# Designing an antibody Fv against a bacterial Sel1 repeat family protein

The binder covers a patch of helices and loops on a bacterial Sel1 repeat family protein. The patch presents a tryptophan beside a run of charged residues, a histidine on a helix, and a stretch of small residues leading to a leucine.

Target sequence: MTPEQFGKQEALPAGTPPSLAAMWHDKQNDWKAAHEAAQDDDSRDGAWVHAYLHRKEGDIGNAHYWYARAGKEPYAGSLDEEWCSITAVLLNR

Starting Fv: VH: QVQLVQSGAEVKKPGSSVKVSCKASGGFSDELYVSWVRQAPGQGLEYLGWITLAKLKAKYNEKFKGRVTITADKSTSTAYMELSSLRSEDTAVYYCARRHLNETPEYSKDYWGQGTMVTVSS VL: DVVMTQSPLSLPVTLGQPASISCRSSQSLLAGDGTNFLYWFQQRPGQSPRRLIYKASNRASGVPDRFSGSGSGTDFTLKISRVEAEDVGVYYCMQELKPPRTFGQGTKLEIK

Backbone model:
């Protein structure tokens, strides 16, 4: 499944991991649901999604905190490119 | 050349509202955000809040939460700030400012509107 | 809120001489990745502010190299190596680590 196919699903499958669910919610333009889902995941993947969501809202200082927790460099490309990049990785876990 | 042009000066009575516009000549892209900052006469700068164009939902300085509304319209490349329940202490120049989300040298310049004087007097 | 304290508040300088402005924050501005979220702005008389320095030590595009920033954590400095007449104005530090974003009180630079 590609990130594009995943984002176009009308509903999340049962058992979707929290970090991947957060990316789906973000693609539906529900930042709050995305952030809540990411909060339920205290792993490095959860931190990575957290960082992306805070970059998207312009809370750059907080985004850098979460990138560091995720072991990732702050993303320098477009928000759409980052969404696709993270989602692709999470889909292959 | 990016230019931010704000709406003209306003004189308002206490208890009323003001809505200031900020039009960007270079358009709006998802990697941008717009901030609103005010400066009372003879005083320093104070943030009101900001909006990212990707999310189109603002974040506010809690001092102003409940009185300030920040919005943006990508189709007209215009951001707005509305301040309600005006008091004399709200007399200030209101600035919009635009910057890129990416913190790299090529995106490091910010752009500011010319400022909008809002005078609140009875 | 993070309190930003500038010193001095008024800075008369002889043309061609160096100038130095201090900014202290009530909380560390050092992020977990080593980035300091401290910014410097210049406001010339009658003009809108403009960014001079981002992330403590990086000059924004178009800013002359006579401007430099340094410092980390809670203590930061803006230096002008040789003050020129166009440098007259008010200088503000600002933090972007912890909402709400907050400015220092400003330092008015004048030619004496």
């Amino acid at each position: 499944m590609t990130p594009e196919q995943f984002g176009k699903q009308e509903a999340l499958p049962a058992g979707t991991p929290p970090s991947l669910a957060a990316m789906w919610h973000d693609k539906q333009n529900d930042w709050k649901a995305a952030h809540e889902a990411a909060q339920d995941d205290d792993s490095r993947d959860g931190a990575w999604v957290h960082a992306y969501l805070h970059r998207k809202e312009g809370d750059i200082g907080n985004a850098h905190y979460w990138y560091a927790r995720a072991g990732k460099e702050p993303y320098a490309g477009s928000l759409d490119e980052e969404w696709c990049s993270i989602t692709a990785v999470l889909l292959n876990r | 050349q990016v230019q931010l042009v704000q709406s003209g000066a306003e004189v308002k009575k206490p208890g009323s509202s003001v809505k200031v516009s900020c039009k960007a000549s270079g358009g709006f892209s998802d990697e941008l955000y717009v901030s609103w900052v005010r400066q009372a006469p003879g005083q320093g700068l104070e943030y009101l809040g900001w909006i990212t164009l990707a999310k189109l939902k603002a974040k506010y300085n809690e001092k102003f939460k409940g009185r300030v509304t920040i919005t943006a319209d990508k189709s007209t490349s215009t951001a707005y700030m509305e301040l309600s329940s005006l008091r004399s202490e709200d007399t200030a120049v209101y600035y919009c400012a635009r910057r890129h989300l990416n913190e790299t040298p090529e995106y490091s310049k910010d752009y500011w509107g010319q400022g909008t004087m809002v005078t609140v007097s009875s | 809120d993070v309190v930003m304290t500038q010193s001095p508040l008024s800075l008369p300088v002889t043309l061609g001489q160096p100038a130095s402005i201090s900014c202290r924050s009530s909380q560390s501005l050092l992020a977990g990745d080593g980035t300091n979220f401290l910014y410097w702005f210049q406001q010339r008389p009658g003009q809108s502010p403009r960014r001079l320095i981002y992330k403590a030590s990086n000059r924004a595009s178009g800013v002359p190299d006579r401007f430099s920033g340094s410092g980390s954590g809670t203590d930061f400095t803006l230096k002008i190596s040789r003050v020129e007449a166009e440098d007259v104005g008010v200088y503000y530090c600002m933090q972007e680590l912890k909402p709400p974003r907050t400015f220092g009180q400003g330092t008015k630079l004048e030619i004496k």

Binder residues are marked HC (heavy chain) or LC (light chain) and numbered sequentially along each chain; unmarked residues belong to the target. Every structure and outcome here reflects how a predictive model sees the interface, and none is a laboratory measurement. Each candidate is built from, and compared with, the best design so far, called the template.

## Aspartate in place of HC Glu31

HC Glu31, in CDR-H1, rests against Ser78 and hydrogen-bonds to the Leu79 backbone. With aspartate, predicted binding is stronger, and this candidate becomes the template.

Those contacts persist, while HC Leu101 now meets Leu79 and LC Thr35 meets His64. The shorter side chain may make the same bond with less flexibility to lose.

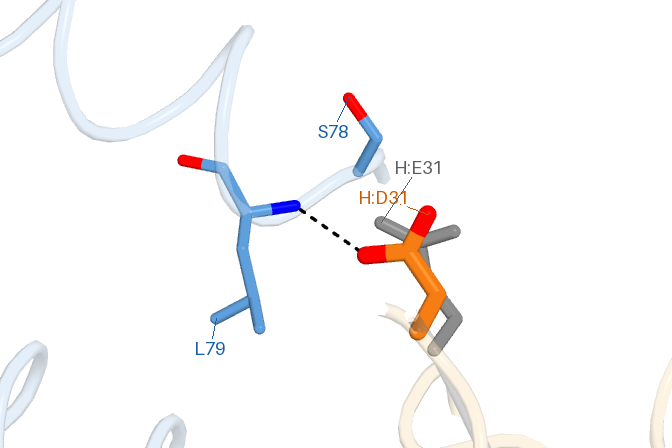
Aspartate (orange) in place of HC Glu31 (gray), beside target Ser78 and Leu79 (blue). These views use one predicted model apiece and draw its polar contacts as dashes; a bond that most other predictions lack is treated as absent in the text.

## Asparagine in place of LC Asp33

LC Asp33, in CDR-L1, lies against His64 and hydrogen-bonds to it. The candidate is expected to be a much weaker binder and is dropped.

It cannot be placed reliably on the target. Since asparagine has nearly the shape of aspartate, the negative charge probably matters beside the histidine.

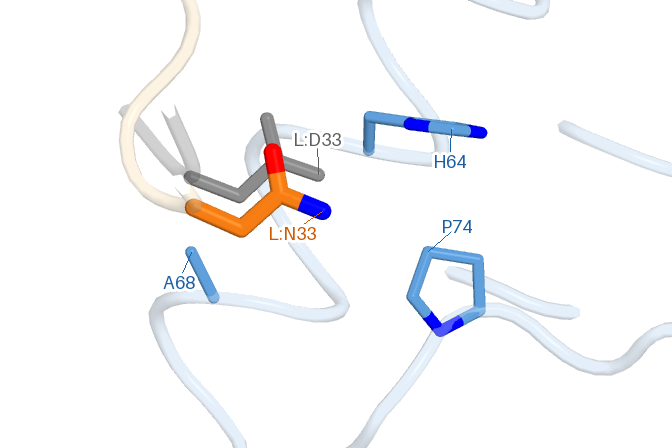
Asparagine in place of LC Asp33, with His64, Ala68 and Pro74.

## Methionine in place of LC Glu96

LC Glu96, in CDR-L3, only grazes Gly61. The edit is computed to be unfavorable, so the template stands.

Methionine reaches Ile60, a nonpolar contact that does not explain the setback.

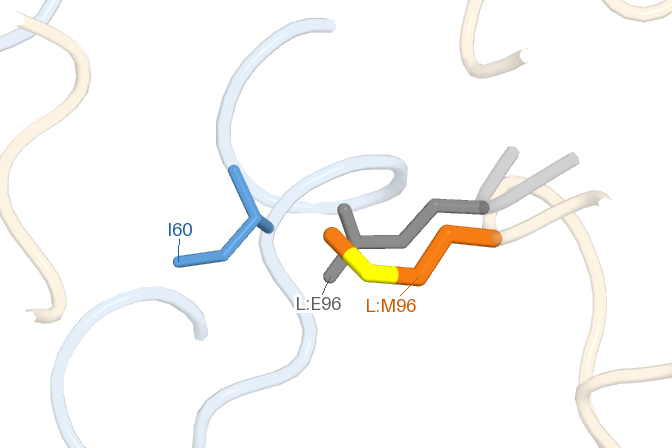
Methionine in place of LC Glu96, with Ile60.

## Histidine in place of LC Asp33

The template still has LC Asp33 bonded to His64. Predicted binding is weaker with histidine, and aspartate stays.

The modelled complex is uncertain. Like asparagine, histidine removes the negative charge, which may be their shared cost.

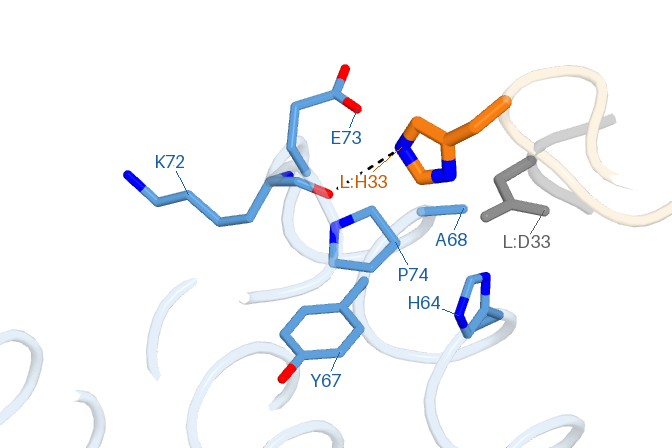
Histidine in place of LC Asp33, with His64, Tyr67, Ala68 and Pro74.

## Serine in place of HC Thr52, tyrosine in place of HC Leu101, aspartate in place of HC Asn102, tyrosine in place of LC Arg101

HC Thr52 (CDR-H2) touches Glu57, and HC Leu101 (CDR-H3) touches Leu79. HC Thr52, HC Asn102 and LC Arg101 hydrogen-bond to the backbones of Lys56, Ala76 and Gly58, respectively. Together the edits are computed to be strongly unfavorable, and none is kept.

No dependable structure emerges. Disturbed backbone bonds are a plausible cause, but this candidate cannot apportion the blame.

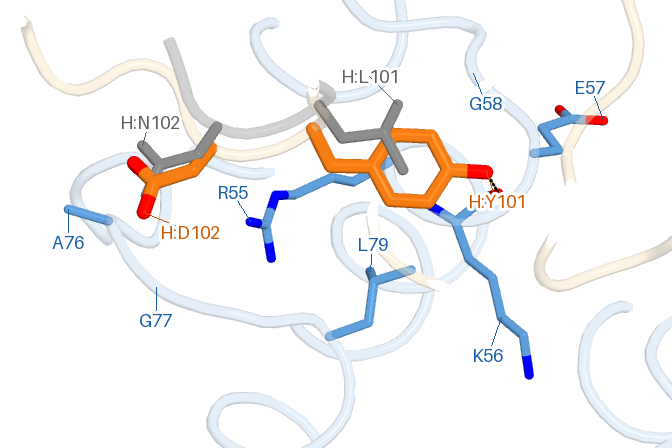
Tyrosine in place of HC Leu101 and aspartate in place of HC Asn102, with Arg55, Lys56, Ala76 and Leu79.

## Isoleucine in place of HC Lys55

HC Lys55, in CDR-H2, leans on Trp31 and forms a salt bridge with Glu57. The candidate is expected to be a stronger binder and takes over as the template.

Isoleucine sits against Trp31, Lys56 and Glu57, and HC Lys57 also reaches Trp31. A branched, nonpolar side chain beside the indole ring apparently outweighs losing both the salt bridge and the bond from HC Thr52 to Lys56.

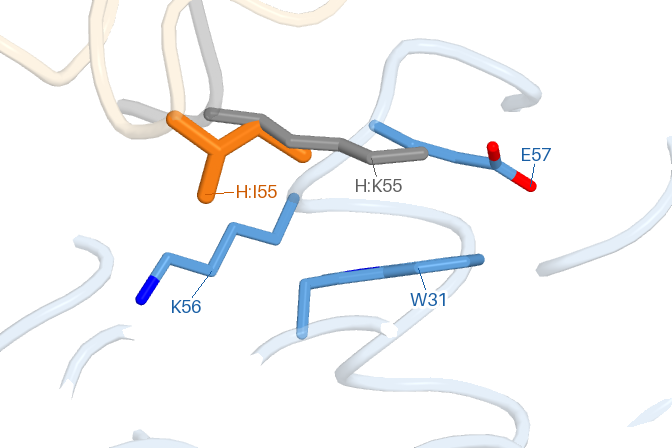
Isoleucine in place of HC Lys55, with Trp31, Lys56 and Glu57.

## Tyrosine in place of LC Phe37

LC Phe37, in CDR-L1, covers Ile60, Gly61 and His64 on a target helix. Predicted binding is far weaker, and phenylalanine remains.

Tyrosine hydrogen-bonds to His64, and HC Lys59 gains a salt bridge with Asp59. However, the ring leaves Gly61 and LC Thr35 leaves His64. Making room for the hydroxyl probably spoils a close fit against the helix.

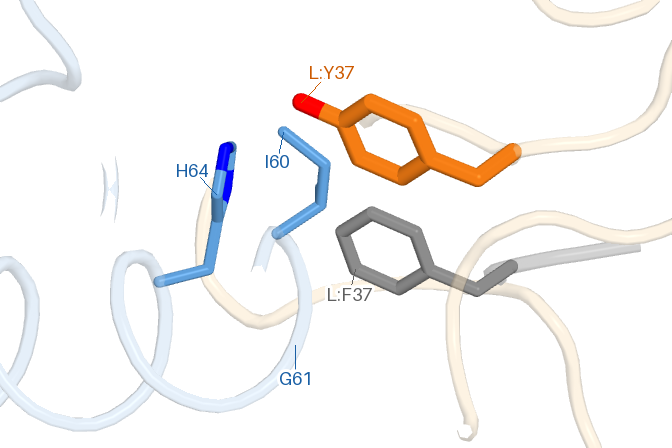
Tyrosine in place of LC Phe37, with Ile60, Gly61 and His64.

## Asparagine in place of HC His100

HC His100, in CDR-H3, makes no lasting contact with the target. Predicted binding is essentially unchanged, and the edit is not adopted.

Asparagine is just as detached. HC Leu101 trades Leu79 for Ile60 and a backbone bond to Arg55, while HC Asn102 meets Gly77. These shifts may cancel out.

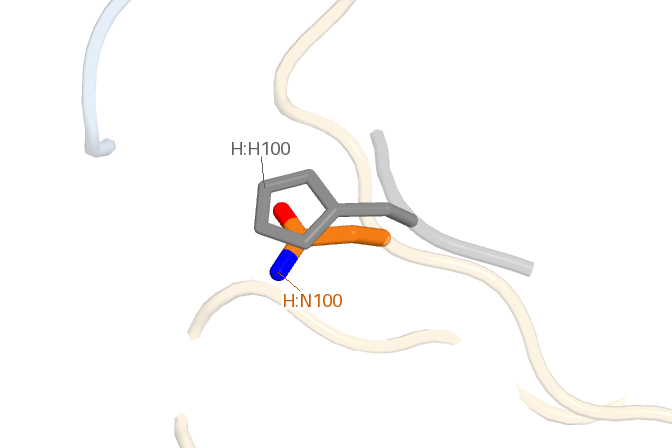
Asparagine in place of HC His100, with no target residue near enough to show.

## Lysine in place of HC Thr52, phenylalanine in place of HC Ile55, leucine in place of both HC Asn102 and LC Phe37

HC Thr52 contacts Glu57, and HC Ile55 contacts Trp31, Lys56 and Glu57. HC Asn102 hydrogen-bonds to Arg55 and the Ala76 backbone, while LC Phe37 covers the His64 helix. A much weaker binder is expected, and the template holds.

The prediction settles on no clear arrangement. Crowding in CDR-H2, lost hydrogen bonds and the missing LC ring could each contribute.

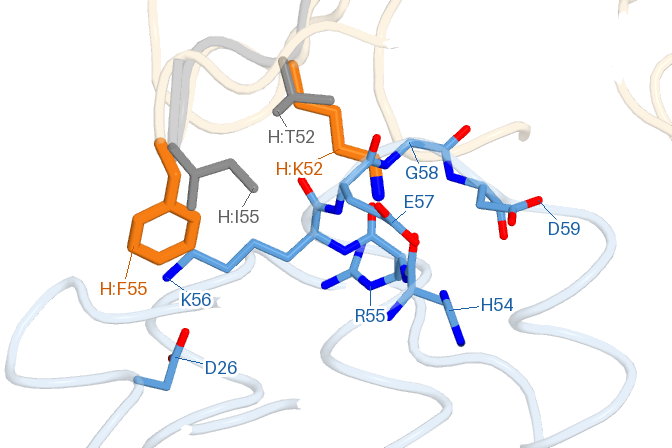
Phenylalanine in place of HC Ile55 and lysine in place of HC Thr52, laid onto the template's pose near Arg55, Lys56 and Glu57.

## Proline in place of HC Asp31

HC Asp31 touches Ser78 and bonds to the Leu79 backbone. Proline is computed to be highly unfavorable and is discarded.

It touches Leu79 but loses Ser78 and the hydrogen bond, although HC Lys59 gains a salt bridge with Asp59. Proline has neither a polar side chain nor a backbone NH, so the missing bond is a likely cause.

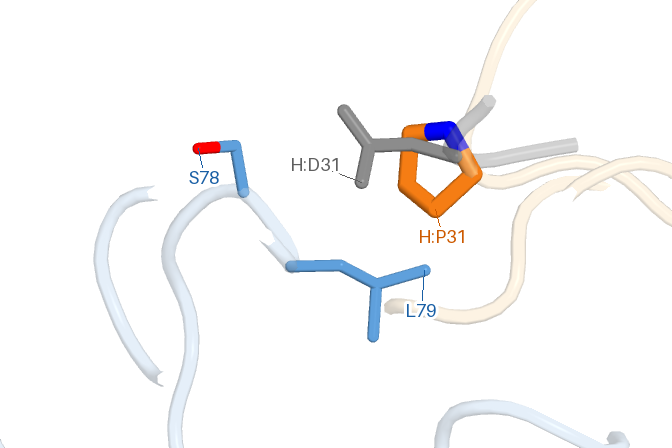
Proline in place of HC Asp31, with Ser78 and Leu79.

## Glutamate in place of HC Asp31

This edit restores the starting residue where aspartate meets Ser78 and Leu79. Predicted binding is weaker, so aspartate is retained.

Glutamate makes the same contacts, and HC Tyr33 adds one with Gly58. The contacts do not account for the difference, but the result again points to the shorter acid.

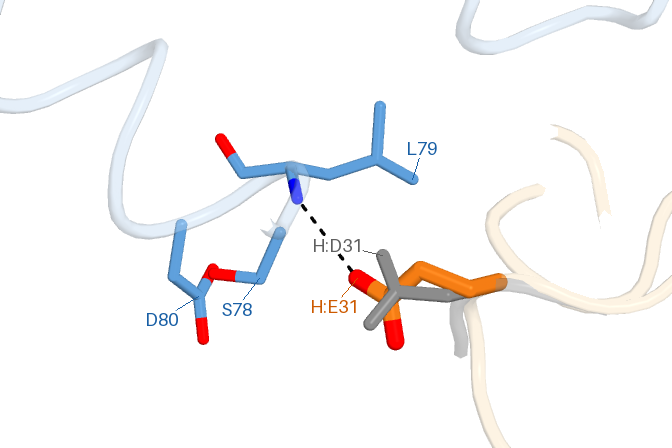
Glutamate in place of HC Asp31, with Ser78, Leu79 and Asp80.

## Valine in place of HC Thr104

HC Thr104, in CDR-H3, just brushes Ala76. The edit is computed to be roughly neutral and is left out.

Valine is equally peripheral, suggesting that the threonine hydroxyl contributes little.

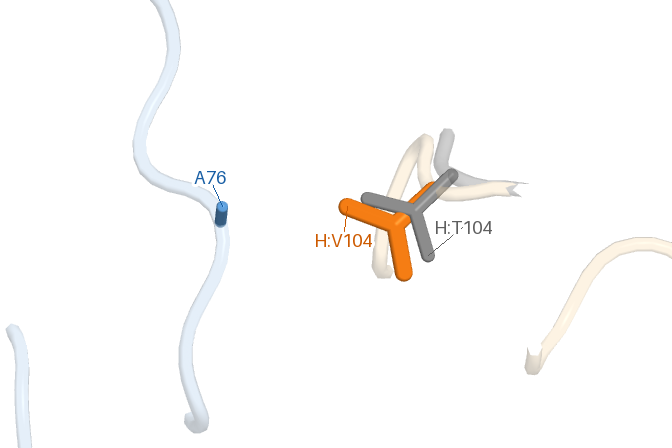
Valine in place of HC Thr104, with Ala76.

## Serine in place of HC Thr104, asparagine in place of LC Asp33, methionine in place of LC Glu96, histidine in place of LC Arg101

HC Thr104 and LC Glu96 skim Ala76 and Gly61, respectively. LC Asp33 bonds to His64, and LC Arg101, in CDR-L3, to the Gly58 backbone. Predicted binding is stronger, and all four edits enter the template.

Serine and methionine remain marginal, asparagine keeps the His64 bond, and histidine has no stable partner on the target. None of this explains the gain. The asparagine and methionine edits are each computed to be unfavorable alone, so the other edits may compensate, or the effects may depend on one another.

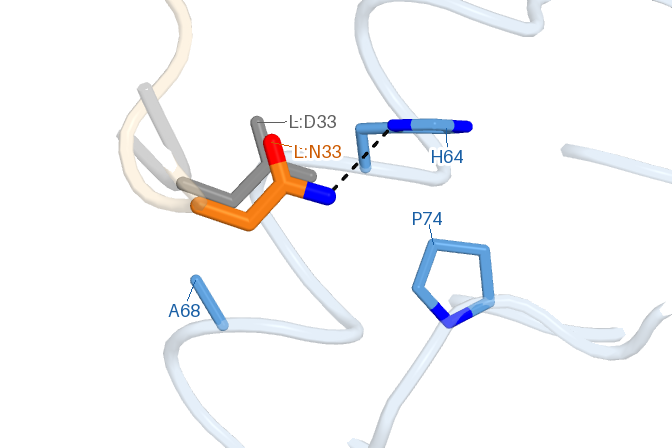
Asparagine in place of LC Asp33, with His64, Ala68 and Pro74.

## Arginine in place of HC Lys59, serine in place of HC Leu101, tyrosine in place of HC Asn102, leucine in place of LC Met96

HC Lys59 (CDR-H2) forms salt bridges with Glu57 and Asp59, and HC Leu101 touches Leu79. HC Asn102 lies along Ala76 and Gly77, bonding to the Ala76 backbone, while LC Met96 grazes Gly61. The candidate is expected to bind far more weakly and is set aside.

Arginine keeps the bridges, serine bonds to Arg55, tyrosine stays against Ala76 and Gly77, and leucine loses touch. HC Tyr33 gains contacts, but the Leu79 packing and Ala76 bond disappear, as do links from HC Trp50 to Glu57, HC Lys57 to Trp31 and LC Thr35 to His64. Such scattered losses suggest a shifted interface.

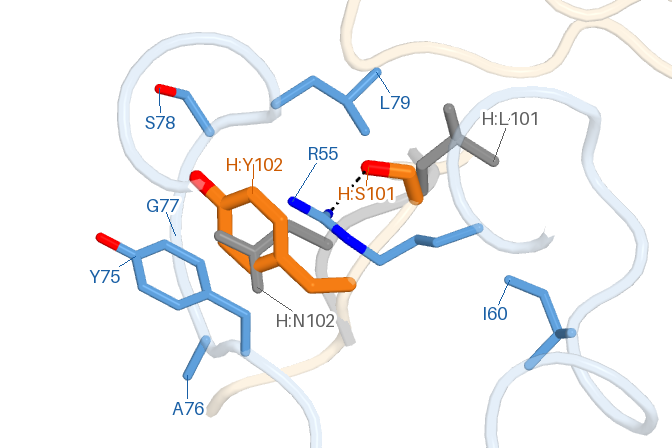
Tyrosine in place of HC Asn102 and serine in place of HC Leu101, with Arg55, Ala76, Gly77 and Leu79.

## Tyrosine in place of HC Leu101

HC Leu101 rests against Leu79. Predicted binding is much weaker with tyrosine, and leucine stays.

Tyrosine keeps Leu79 and adds packing and hydrogen bonds with Arg55 and Lys56. HC Glu103 takes over bonding to the Ala76 backbone from HC Asn102, and LC Asn33 reaches Pro74. The added contacts leave the result unexplained, though the larger ring may strain CDR-H3.

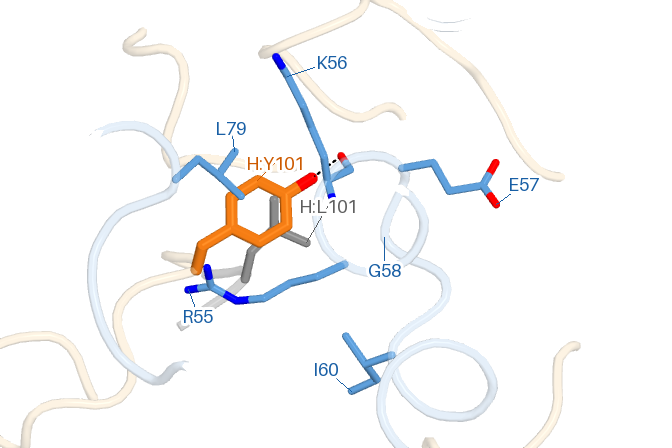
Tyrosine in place of HC Leu101, with Arg55, Lys56 and Leu79.

## Aspartate in place of LC Asn33

LC Asn33 touches and hydrogen-bonds to His64. Restoring aspartate is computed to be favorable, and the edit is kept.

Aspartate holds the same contacts and HC Glu103 joins it at His64, while HC Asn102 loses its Ala76 bond. As with the earlier edits here, the histidine seems to prefer an acidic partner.

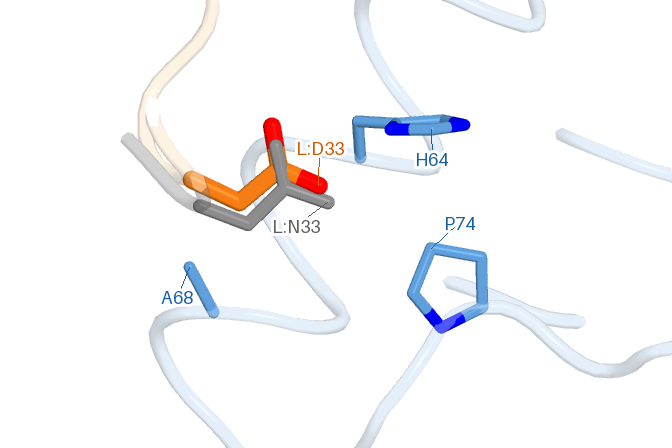
Aspartate in place of LC Asn33, with His64, Ala68 and Pro74.

## The resulting design

This last candidate is the best overall, with far stronger predicted binding than the starting Fv. It carries HC Asp31, HC Ile55, HC Ser104, LC Met96 and LC His101, and its interface is modelled with confidence.

Final Fv: VH: QVQLVQSGAEVKKPGSSVKVSCKASGGFSDDLYVSWVRQAPGQGLEYLGWITLAILKAKYNEKFKGRVTITADKSTSTAYMELSSLRSEDTAVYYCARRHLNESPEYSKDYWGQGTMVTVSS VL: DVVMTQSPLSLPVTLGQPASISCRSSQSLLAGDGTNFLYWFQQRPGQSPRRLIYKASNRASGVPDRFSGSGSGTDFTLKISRVEAEDVGVYYCMQMLKPPHTFGQGTKLEIK

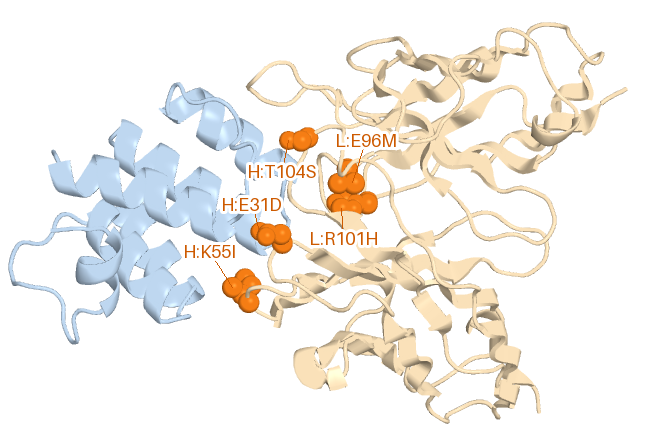
The final complex, with the target pale blue, the binder pale orange and side chains that differ from the start as orange spheres.

## What this target wants from a binder

At the His64 helix, the predictions favor an acid, LC Asp33, beside a plain aromatic ring, LC Phe37. Around Leu79, they favor a short hydrogen-bonding acid, HC Asp31, and a medium-sized aliphatic side chain, HC Leu101. At Trp31, they prefer nonpolar HC Ile55 to lysine, while HC Lys57 and HC Lys59 pair with Glu57 and HC Trp50 bonds to its backbone. HC positions 100 and 104 tolerate the edits tried.

The predictions argue against proline or glutamate at HC 31, loss of the charge at LC 33, and tyrosine at LC 37 or HC 101, even though both tyrosines add hydrogen bonds. Every combination replacing HC Asn102 is also computed to be strongly unfavorable, although that position is never tested alone.